# Nanobody variants against a CENP-V/GFA domain-containing protein

The target was a CENP-V/GFA domain-containing protein from Alphaproteobacteria.

Target sequence: MTDARCSCGALALSLAGPPALVAACHCIDCQRRTGAPFGVGAFYPTDTVAISGRPKEFVRDGGSGAKVRNYFCPDCGSTVYWRADRLPAMIGVAVGAIADPKFRPPAMSVFEQSKHVWVEITDAEHFEQGSAAKASR

Starting nanobody, numbered sequentially along the chain: QVQLVESGGGLVQPGGSLRLSCAASGFTVRDSVMTWVRQAPGKGPEWIAVIWAGGQTLRTDSTKGRFTISRDNAKNTLYLQMTSLKPEDTALYYCAKLAHFHFDIEYRGPGTQVTVSS

Predicted structure:
Amino acid sequence: MTDARCSCGALALSLAGPPALVAACHCIDCQRRTGAPFGVGAFYPTDTVAISGRPKEFVRDGGSGAKVRNYFCPDCGSTVYWRADRLPAMIGVAVGAIADPKFRPPAMSVFEQSKHVWVEITDAEHFEQGSAAKASR
Amino acid sequence: QVQLVESGGGLVQPGGSLRLSCAASGFTVRDSVMTWVRQAPGKGPEWIAVIWAGGQTLRTDSTKGRFTISRDNAKNTLYLQMTSLKPEDTALYYCAKLAHFHFDIEYRGPGTQVTVSS
Repeated sequence: MTDARCSCGALALSLAGPPALVAACHCIDCQRRTGAPFGVGAFYPTDTVAISGRPKEFVRDGGSGAKVRNYFCPDCGSTVYWRADRLPAMIGVAVGAIADPKFRPPAMSVFEQSKHVWVEITDAEHFEQGSAAKASR
Repeated sequence: QVQLVESGGGLVQPGGSLRLSCAASGFTVRDSVMTWVRQAPGKGPEWIAVIWAGGQTLRTDSTKGRFTISRDNAKNTLYLQMTSLKPEDTALYYCAKLAHFHFDIEYRGPGTQVTVSS
């Protein structure tokens, strides 16, 4: 059982079992969402996630006409999880909200065309885009 | 070049079965998030099932377990096995490759028509 929460704790998740994927994303939306040079998400089947608290929703276009829905704490501002309408059976959880330095590392590093040159994600597969072409090793 | 080509659609009677195929080239299905989506006349697109690079699958509850996604990595091909077909399953079915993080459609095929009618 893994827990995630916003900074103040009012929005919290209980996560059963392992994530299906952990990935780092360097796209501009993930940079803006996190306020950091990249975001790291862990993706769980929706039915393994228990949510407590009152999130606020921010909806944006996901680049193919489908929406991405970010859920953040209205009290402290932390974005804890998101859903993509393209794949409603999965929830993305911010690894920063898990806040466990022993949490498994990202297996993939995507949208590296927007990656800051001083950022390195070790031991991951690297992609310039979502997964259309791998970066050179 | 990336290409997805669906086949196996057609006219089928209620209660019948079909197996849709999606032949992929220009990328490796095993390493990708792959999905089936359908679009019925007058409705928006509806995702049906997804398979991750690790082989895990999920499917929509709306088909009540009648449709199963699978793949053959040696043939670089995705499948949708459809059983107990109903008239409401009539739609254009297409496969798509999704981005790992945002699940945007990166590539999709032109689709194959499935028509369930007496």

All structures were predicted, and each binding outcome was computed from them rather than measured.

## p.Trp52Asn and p.His102Tyr

The first design combined p.Trp52Asn in the nanobody's CDR2 with p.His102Tyr in CDR3 and ranked lower than the start, which remained the baseline. Neither nanobody could be placed reliably on the target, so contacts offered no explanation.

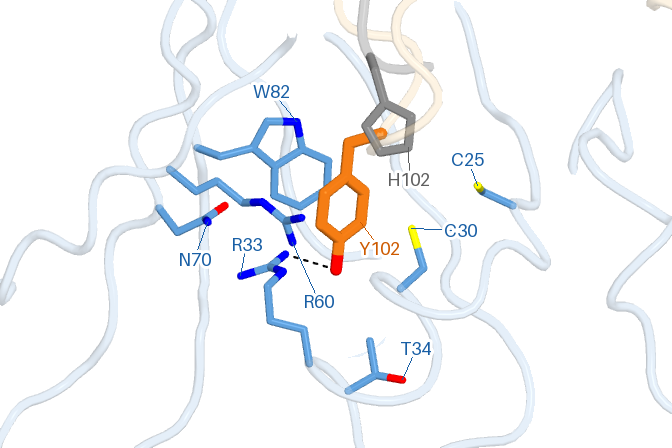
The p.His102Tyr change, with the old side chain gray, the new one orange, and target residues including Cys25, Arg60 and Trp82 blue. Throughout, dashed lines are the polar contacts of just the one model drawn; the text goes by what most predictions agree on, which may be fewer bonds.

## p.Asp31Ser and p.Trp52Phe

With p.Asp31Ser in CDR1 and p.Trp52Phe, predicted affinity was far higher, and this became the baseline. The nanobody now had a defined position, with Phe52 against the target's hydrophobic Ala20 and Met90, and Ser31 just grazing target Glu125. That suggested Phe52 mattered more, but the changes were not separated.

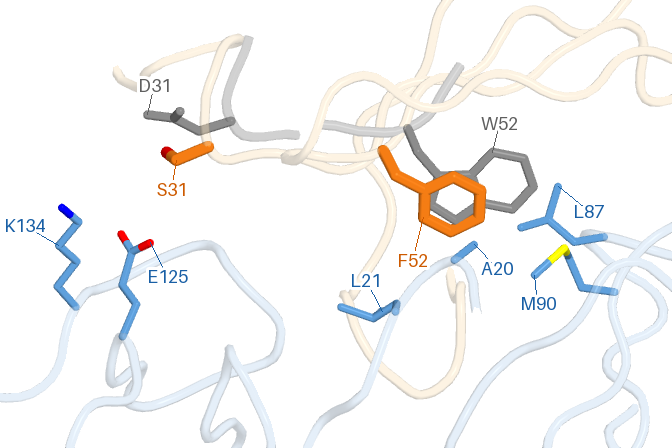
The p.Trp52Phe and p.Asp31Ser changes, with target Ala20, Met90 and Glu125.

## p.His102Asp

The predicted effect of p.His102Asp was negative. Histidine had rested against target Cys25, Cys27 and Phe111 and hydrogen-bonded to Arg60, whereas aspartate only brushed target Gly62 and Ala84. Nearby hydrogen bonds shifted and binder Asp104 gained a salt bridge to target Arg86, apparently too little to replace the ring's contacts.

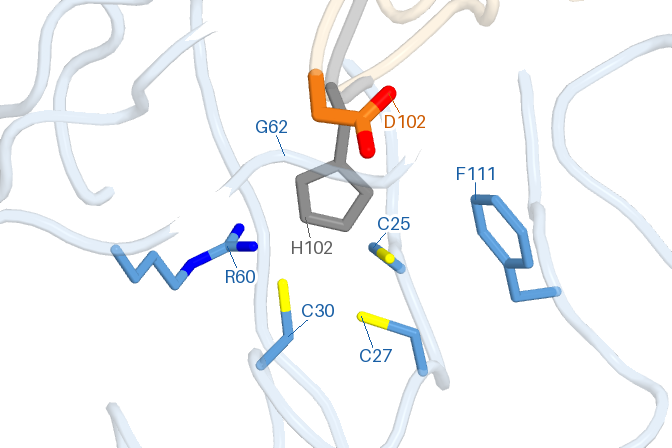
The p.His102Asp change, with target Cys25, Cys27, Arg60 and Phe111.

## p.Phe103Lys

By the model, p.Phe103Lys in CDR3 made the nanobody far less likely to bind. Phenylalanine had lain against target Phe43 and Leu87; with lysine, no reliable complex emerged. A charged group was probably costly on this hydrophobic patch.

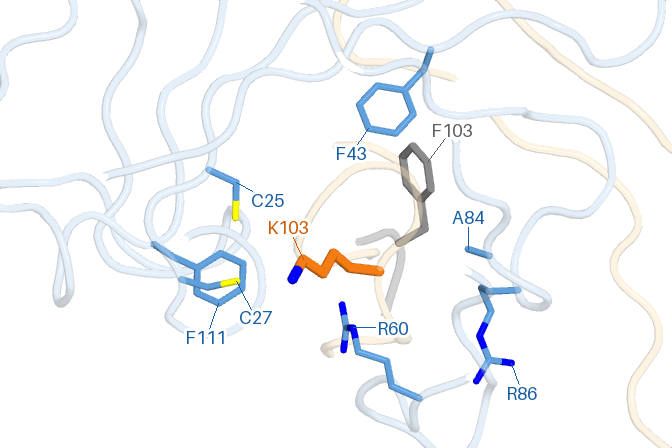
The p.Phe103Lys variant laid onto the baseline pose, with target Phe43, Ala84 and Arg86.

## p.His102Met

The p.His102Met design ranked far lower, and its placement was uncertain. Methionine offered neither histidine's flat ring nor a comparable hydrogen bond to target Arg60. As with aspartate, the result suggested a need for both shape and polarity.

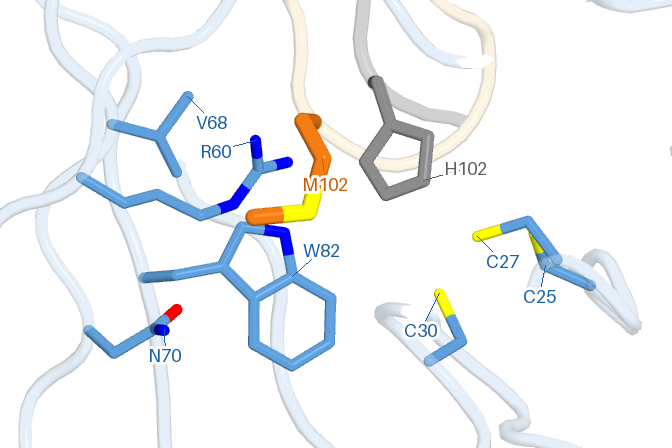
The p.His102Met change, with target Cys25, Cys27, Cys30 and Arg60.

## p.Gln56Met and p.Leu58Val

Together, p.Gln56Met and p.Leu58Val in CDR2 raised predicted affinity, and both entered the baseline. Gln56 had contacted target Ala20, while methionine also reached Pro18 and Pro45, nonpolar partners suited to its flexible chain. Binder Val58 kept leucine's contacts with target Pro45 and Met90. The broader packing may have helped, though neither change was tested alone.

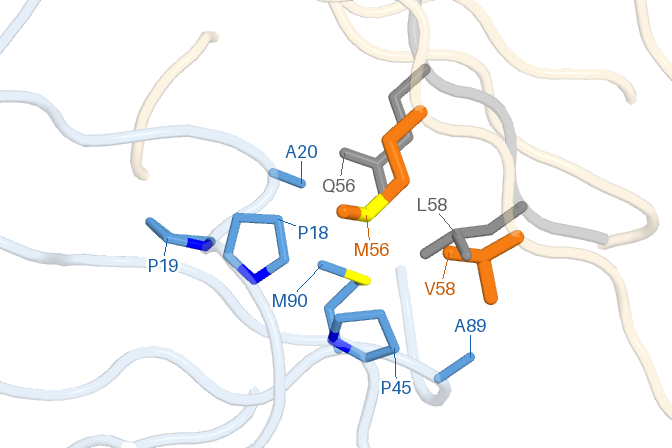
The p.Gln56Met and p.Leu58Val changes, with target Pro18, Ala20, Pro45 and Met90.

## p.Ala99Asp

In CDR3, p.Ala99Asp left the ranking about the same and was not kept. Aspartate retained alanine's contact with target Gly130 and added Phe111, while binder His100 gained a backbone hydrogen bond to Gly130. Possibly offsetting this, binder Met56 left target Pro18, and binder Ile105 lost its hydrogen bond to target Ser64.

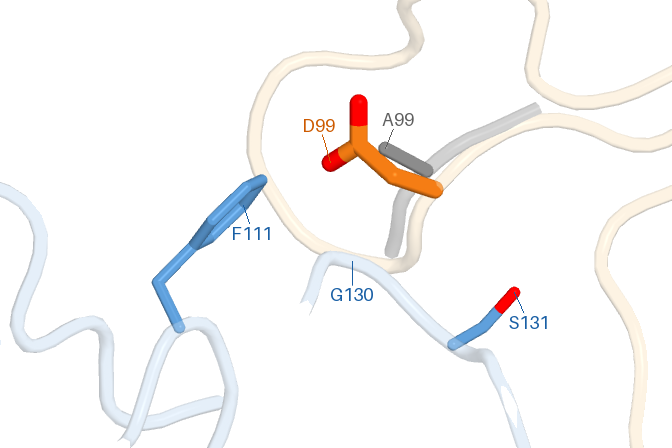
The p.Ala99Asp change, with target Phe111, Gly130 and Ser131.

## p.Phe52Asn and p.Ala99Phe

The design carrying p.Phe52Asn and p.Ala99Phe was far inferior by the score and had no dependable orientation. Losing the ring against target Ala20 and Met90, adding bulk beside target Gly130, or both could have been responsible.

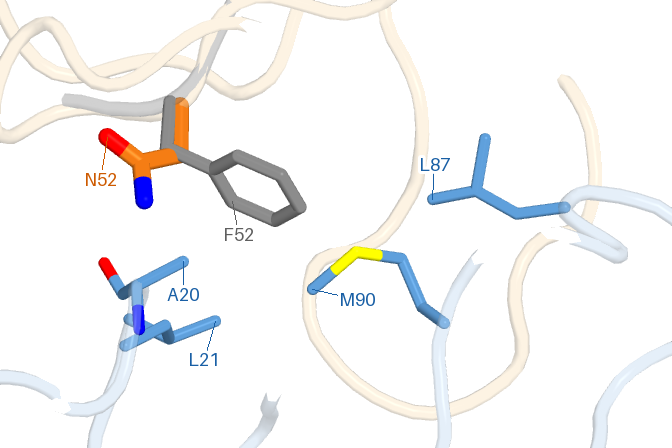
The p.Phe52Asn change, with the variant laid onto the baseline pose beside target Ala20, Leu21 and Met90.

## p.Ser31Tyr and p.Asp104Lys

Predicted affinity was lower with p.Ser31Tyr in CDR1 and p.Asp104Lys in CDR3. Binder position 31 remained peripheral, near target Met108. Asp104 had hydrogen-bonded to target Gly63 and Ser64, but lysine merely skimmed Ser64 and Arg86. The binder backbone also lost a hydrogen bond to Ser64 and gained one to Arg86. Lost bonds and like charges near that arginine were plausible causes, although the lysine was not tested separately.

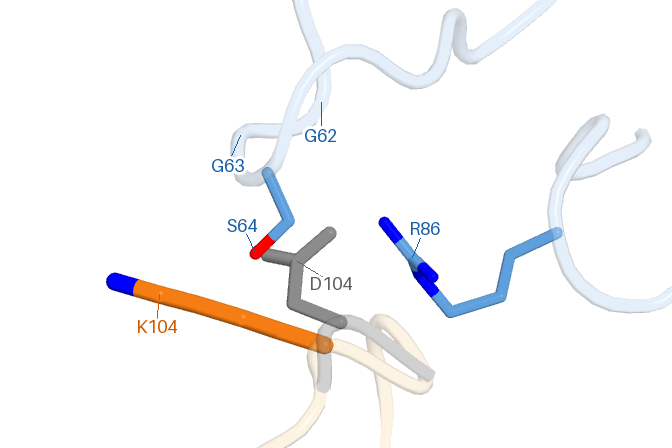
The p.Asp104Lys change, with target Gly62, Gly63, Ser64 and Arg86.

## p.Ala53Pro

The CDR2 change p.Ala53Pro had a positive predicted effect and was carried forward. Alanine had scarcely reached target Met108, whereas proline settled against it, although binder Met56 lost contact with target Pro18. The ring supplied more nonpolar surface and may also have stiffened the loop.

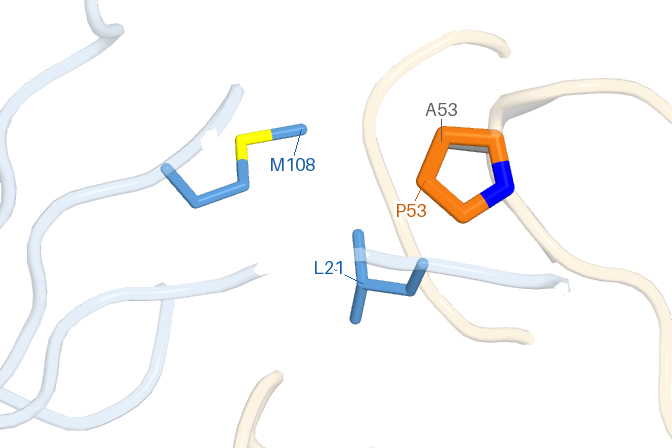
The p.Ala53Pro change, with target Leu21 and Met108.

## p.Met56Val and p.Leu98Ile

Combining p.Met56Val in CDR2 with p.Leu98Ile in CDR3 gave a design that ranked lower. The shorter valine kept target Ala20 but lost Pro45, while isoleucine, like leucine, only grazed target Leu87 and Ser131. Binder Phe52 gained target Leu21. Reduced reach at position 56 was a reasonable explanation, but either change could have contributed.

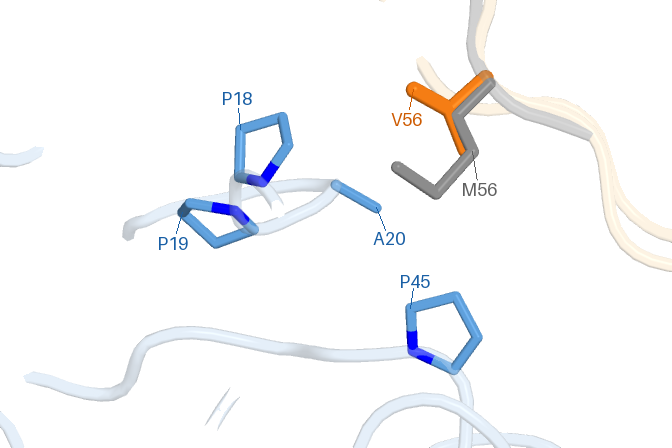
The p.Met56Val change, with target Pro18, Ala20 and Pro45.

## p.Phe101Val

After p.Phe101Val in CDR3, predicted affinity was far lower. Phenylalanine had nestled among target Ala23, Cys25, Cys30, Gly41, Phe43 and Trp82; valine reached only Cys25, Phe43 and Val110. Binder His100 gained target Leu21, and binder Ala99 lost target Gly130. Valine probably left a largely hydrophobic pocket underfilled.

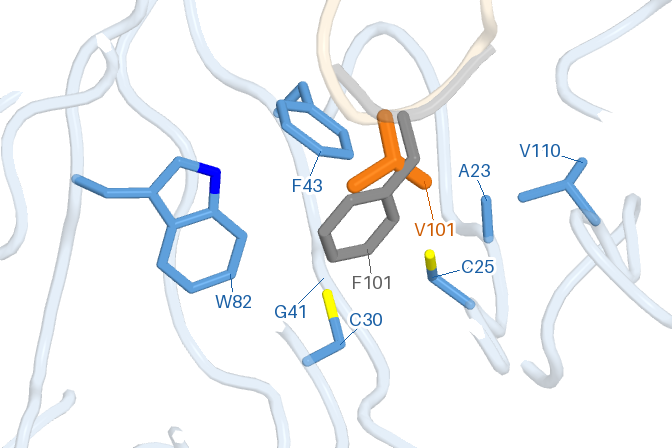
The p.Phe101Val change, with target Ala23, Cys25, Phe43 and Trp82.

## p.Phe52Gly

With p.Phe52Gly, the nanobody was far less likely to bind, by the model. Glycine left no side chain to cover target Ala20 and Met90, and the complex was no longer predicted with confidence. That CDR2 contact seemed to help anchor the binder.

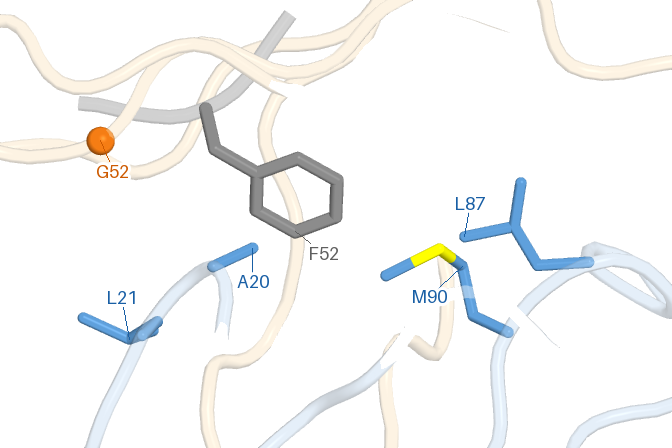
The p.Phe52Gly change, with target Ala20, Leu21, Leu87 and Met90.

## p.His100Tyr

The design with p.His100Tyr in CDR3 was superior by the score and became the baseline. Tyrosine kept histidine's contacts with target Met108, Val110, Phe127 and Ser131 and added Leu21. The backbone-to-backbone hydrogen bond with target Gly130 survived, though the side-chain bond did not, and binder Phe101 gained target Val40. The larger ring may have covered this mostly hydrophobic surface better.

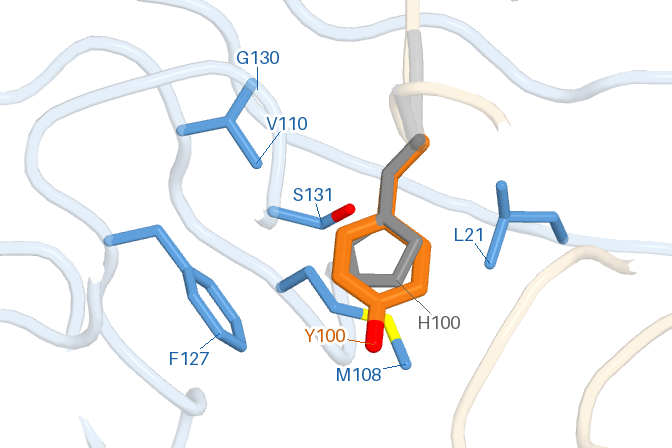
The p.His100Tyr change, with target Leu21, Met108, Val110 and Phe127.

## p.Phe52Asn

On its own, p.Phe52Asn had a strongly negative predicted effect and left the binding geometry unresolved. Like glycine, the small, polar asparagine apparently could not replace a hydrophobic ring against target Ala20 and Met90.

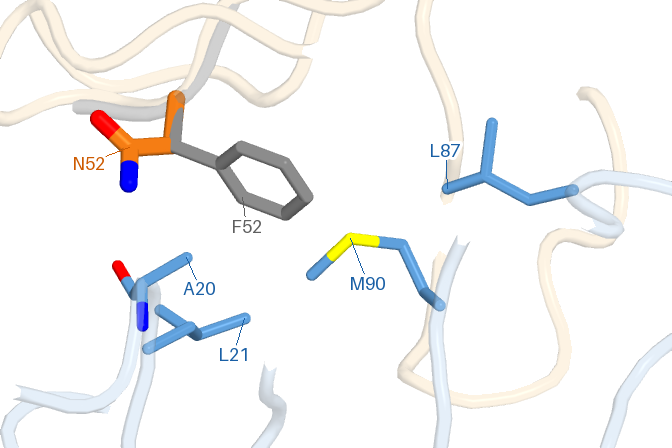
The p.Phe52Asn variant laid onto the baseline pose, with target Ala20, Leu87 and Met90.

## p.Ala99Asp and p.Tyr100His

Pairing p.Ala99Asp with p.Tyr100His left predicted affinity about level, so the baseline stood. Aspartate again added target Phe111, and histidine kept tyrosine's packing partners, including target Leu21. Binder positions 100 and 106 lost hydrogen bonds to target Gly130, while binder Ser31 and Phe103 gained them to target Glu125 and Arg86, respectively. These trades did not clearly explain why histidine was tolerated here.

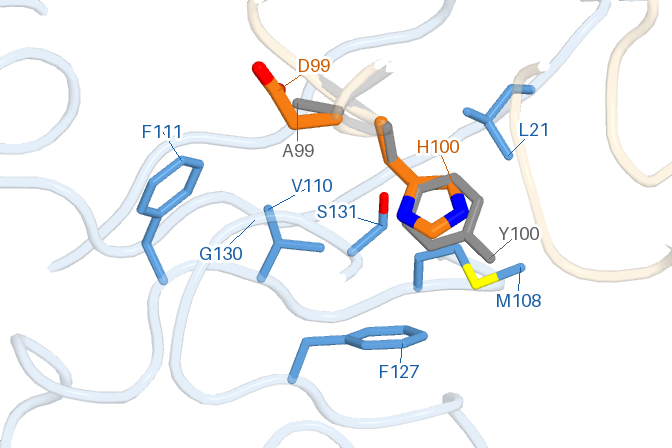
The p.Tyr100His and p.Ala99Asp changes, with target Leu21, Phe111, Phe127 and Gly130.

## p.Asp104Glu

The predicted effect of p.Asp104Glu was roughly neutral, and aspartate stayed. Glutamate kept the hydrogen bond to target Ser64, lost the one to Gly63 and leaned on Gly62 instead, while binder Leu98 lost target Leu87. Preserving the charge and the serine bond may have been enough.

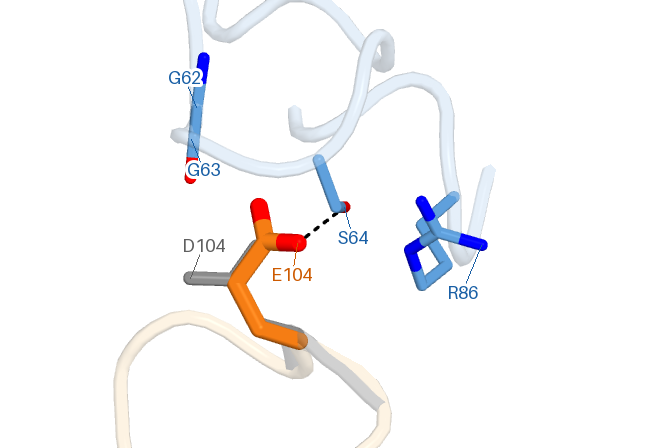
The p.Asp104Glu change, with target Gly62, Gly63, Ser64 and Arg86.

## p.Ile105Val

The design with p.Ile105Val in CDR3 ranked about level with the baseline and was not adopted. Both branched side chains lay against target Arg86. Binder Leu98, Glu106 and Tyr107 lost contacts with target Leu87, Gly130 and Ala132, respectively, at no evident cost.

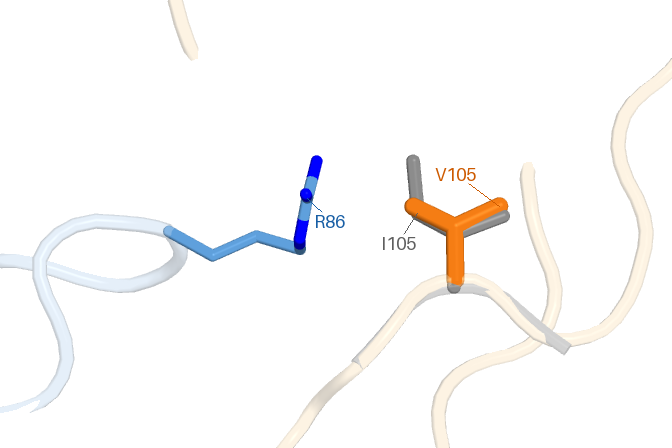
The p.Ile105Val change, with target Arg86.

## The final design and what the predictions favored

The best design carried p.Asp31Ser, p.Trp52Phe, p.Ala53Pro, p.Gln56Met, p.Leu58Val and p.His100Tyr. It ranked far higher than the start and had a confidently predicted interface.

Final sequence: QVQLVESGGGLVQPGGSLRLSCAASGFTVRSSVMTWVRQAPGKGPEWIAVIFPGGMTVRTDSTKGRFTISRDNAKNTLYLQMTSLKPEDTALYYCAKLAYFHFDIEYRGPGTQVTVSS

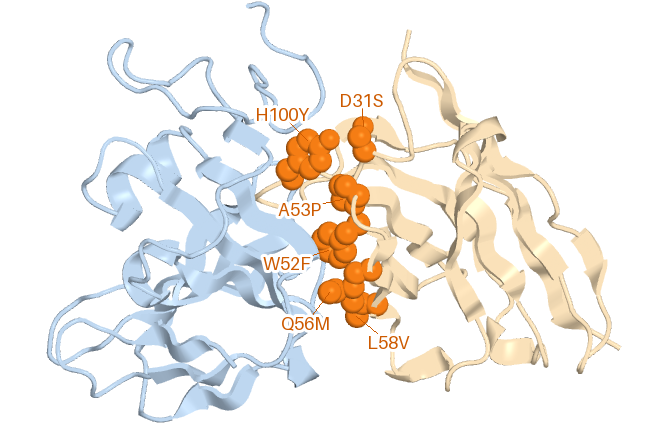
The whole final complex, with the target pale blue, the binder pale orange, and side chains that differ from the start as orange spheres.

The predictions favored a run of rings in CDR3: Tyr100 across target Leu21, Met108, Val110 and Phe127; Phe101 in the pocket around target Cys25, Phe43 and Trp82; His102 hydrogen-bonded to target Arg60; and Phe103 against target Phe43 and Leu87. Polar contacts flanked this core, with either acidic residue at binder position 104 meeting target Ser64, and binder Lys97 and Glu106, never varied, hydrogen-bonding around target Ser131.

In CDR2, they favored Phe52 against target Ala20 and Met90, Pro53 against target Met108, and the Met56 and Val58 pair around target Pro45. Elsewhere, binder position 99 tolerated aspartate and 105 tolerated valine.

By the model, the changes to avoid were small or polar residues at binder position 52, a smaller side chain at 101, aspartate or methionine at 102, and lysine at 103. Valine at 56 and lysine at 104 were also suspect, though each was seen only alongside another change.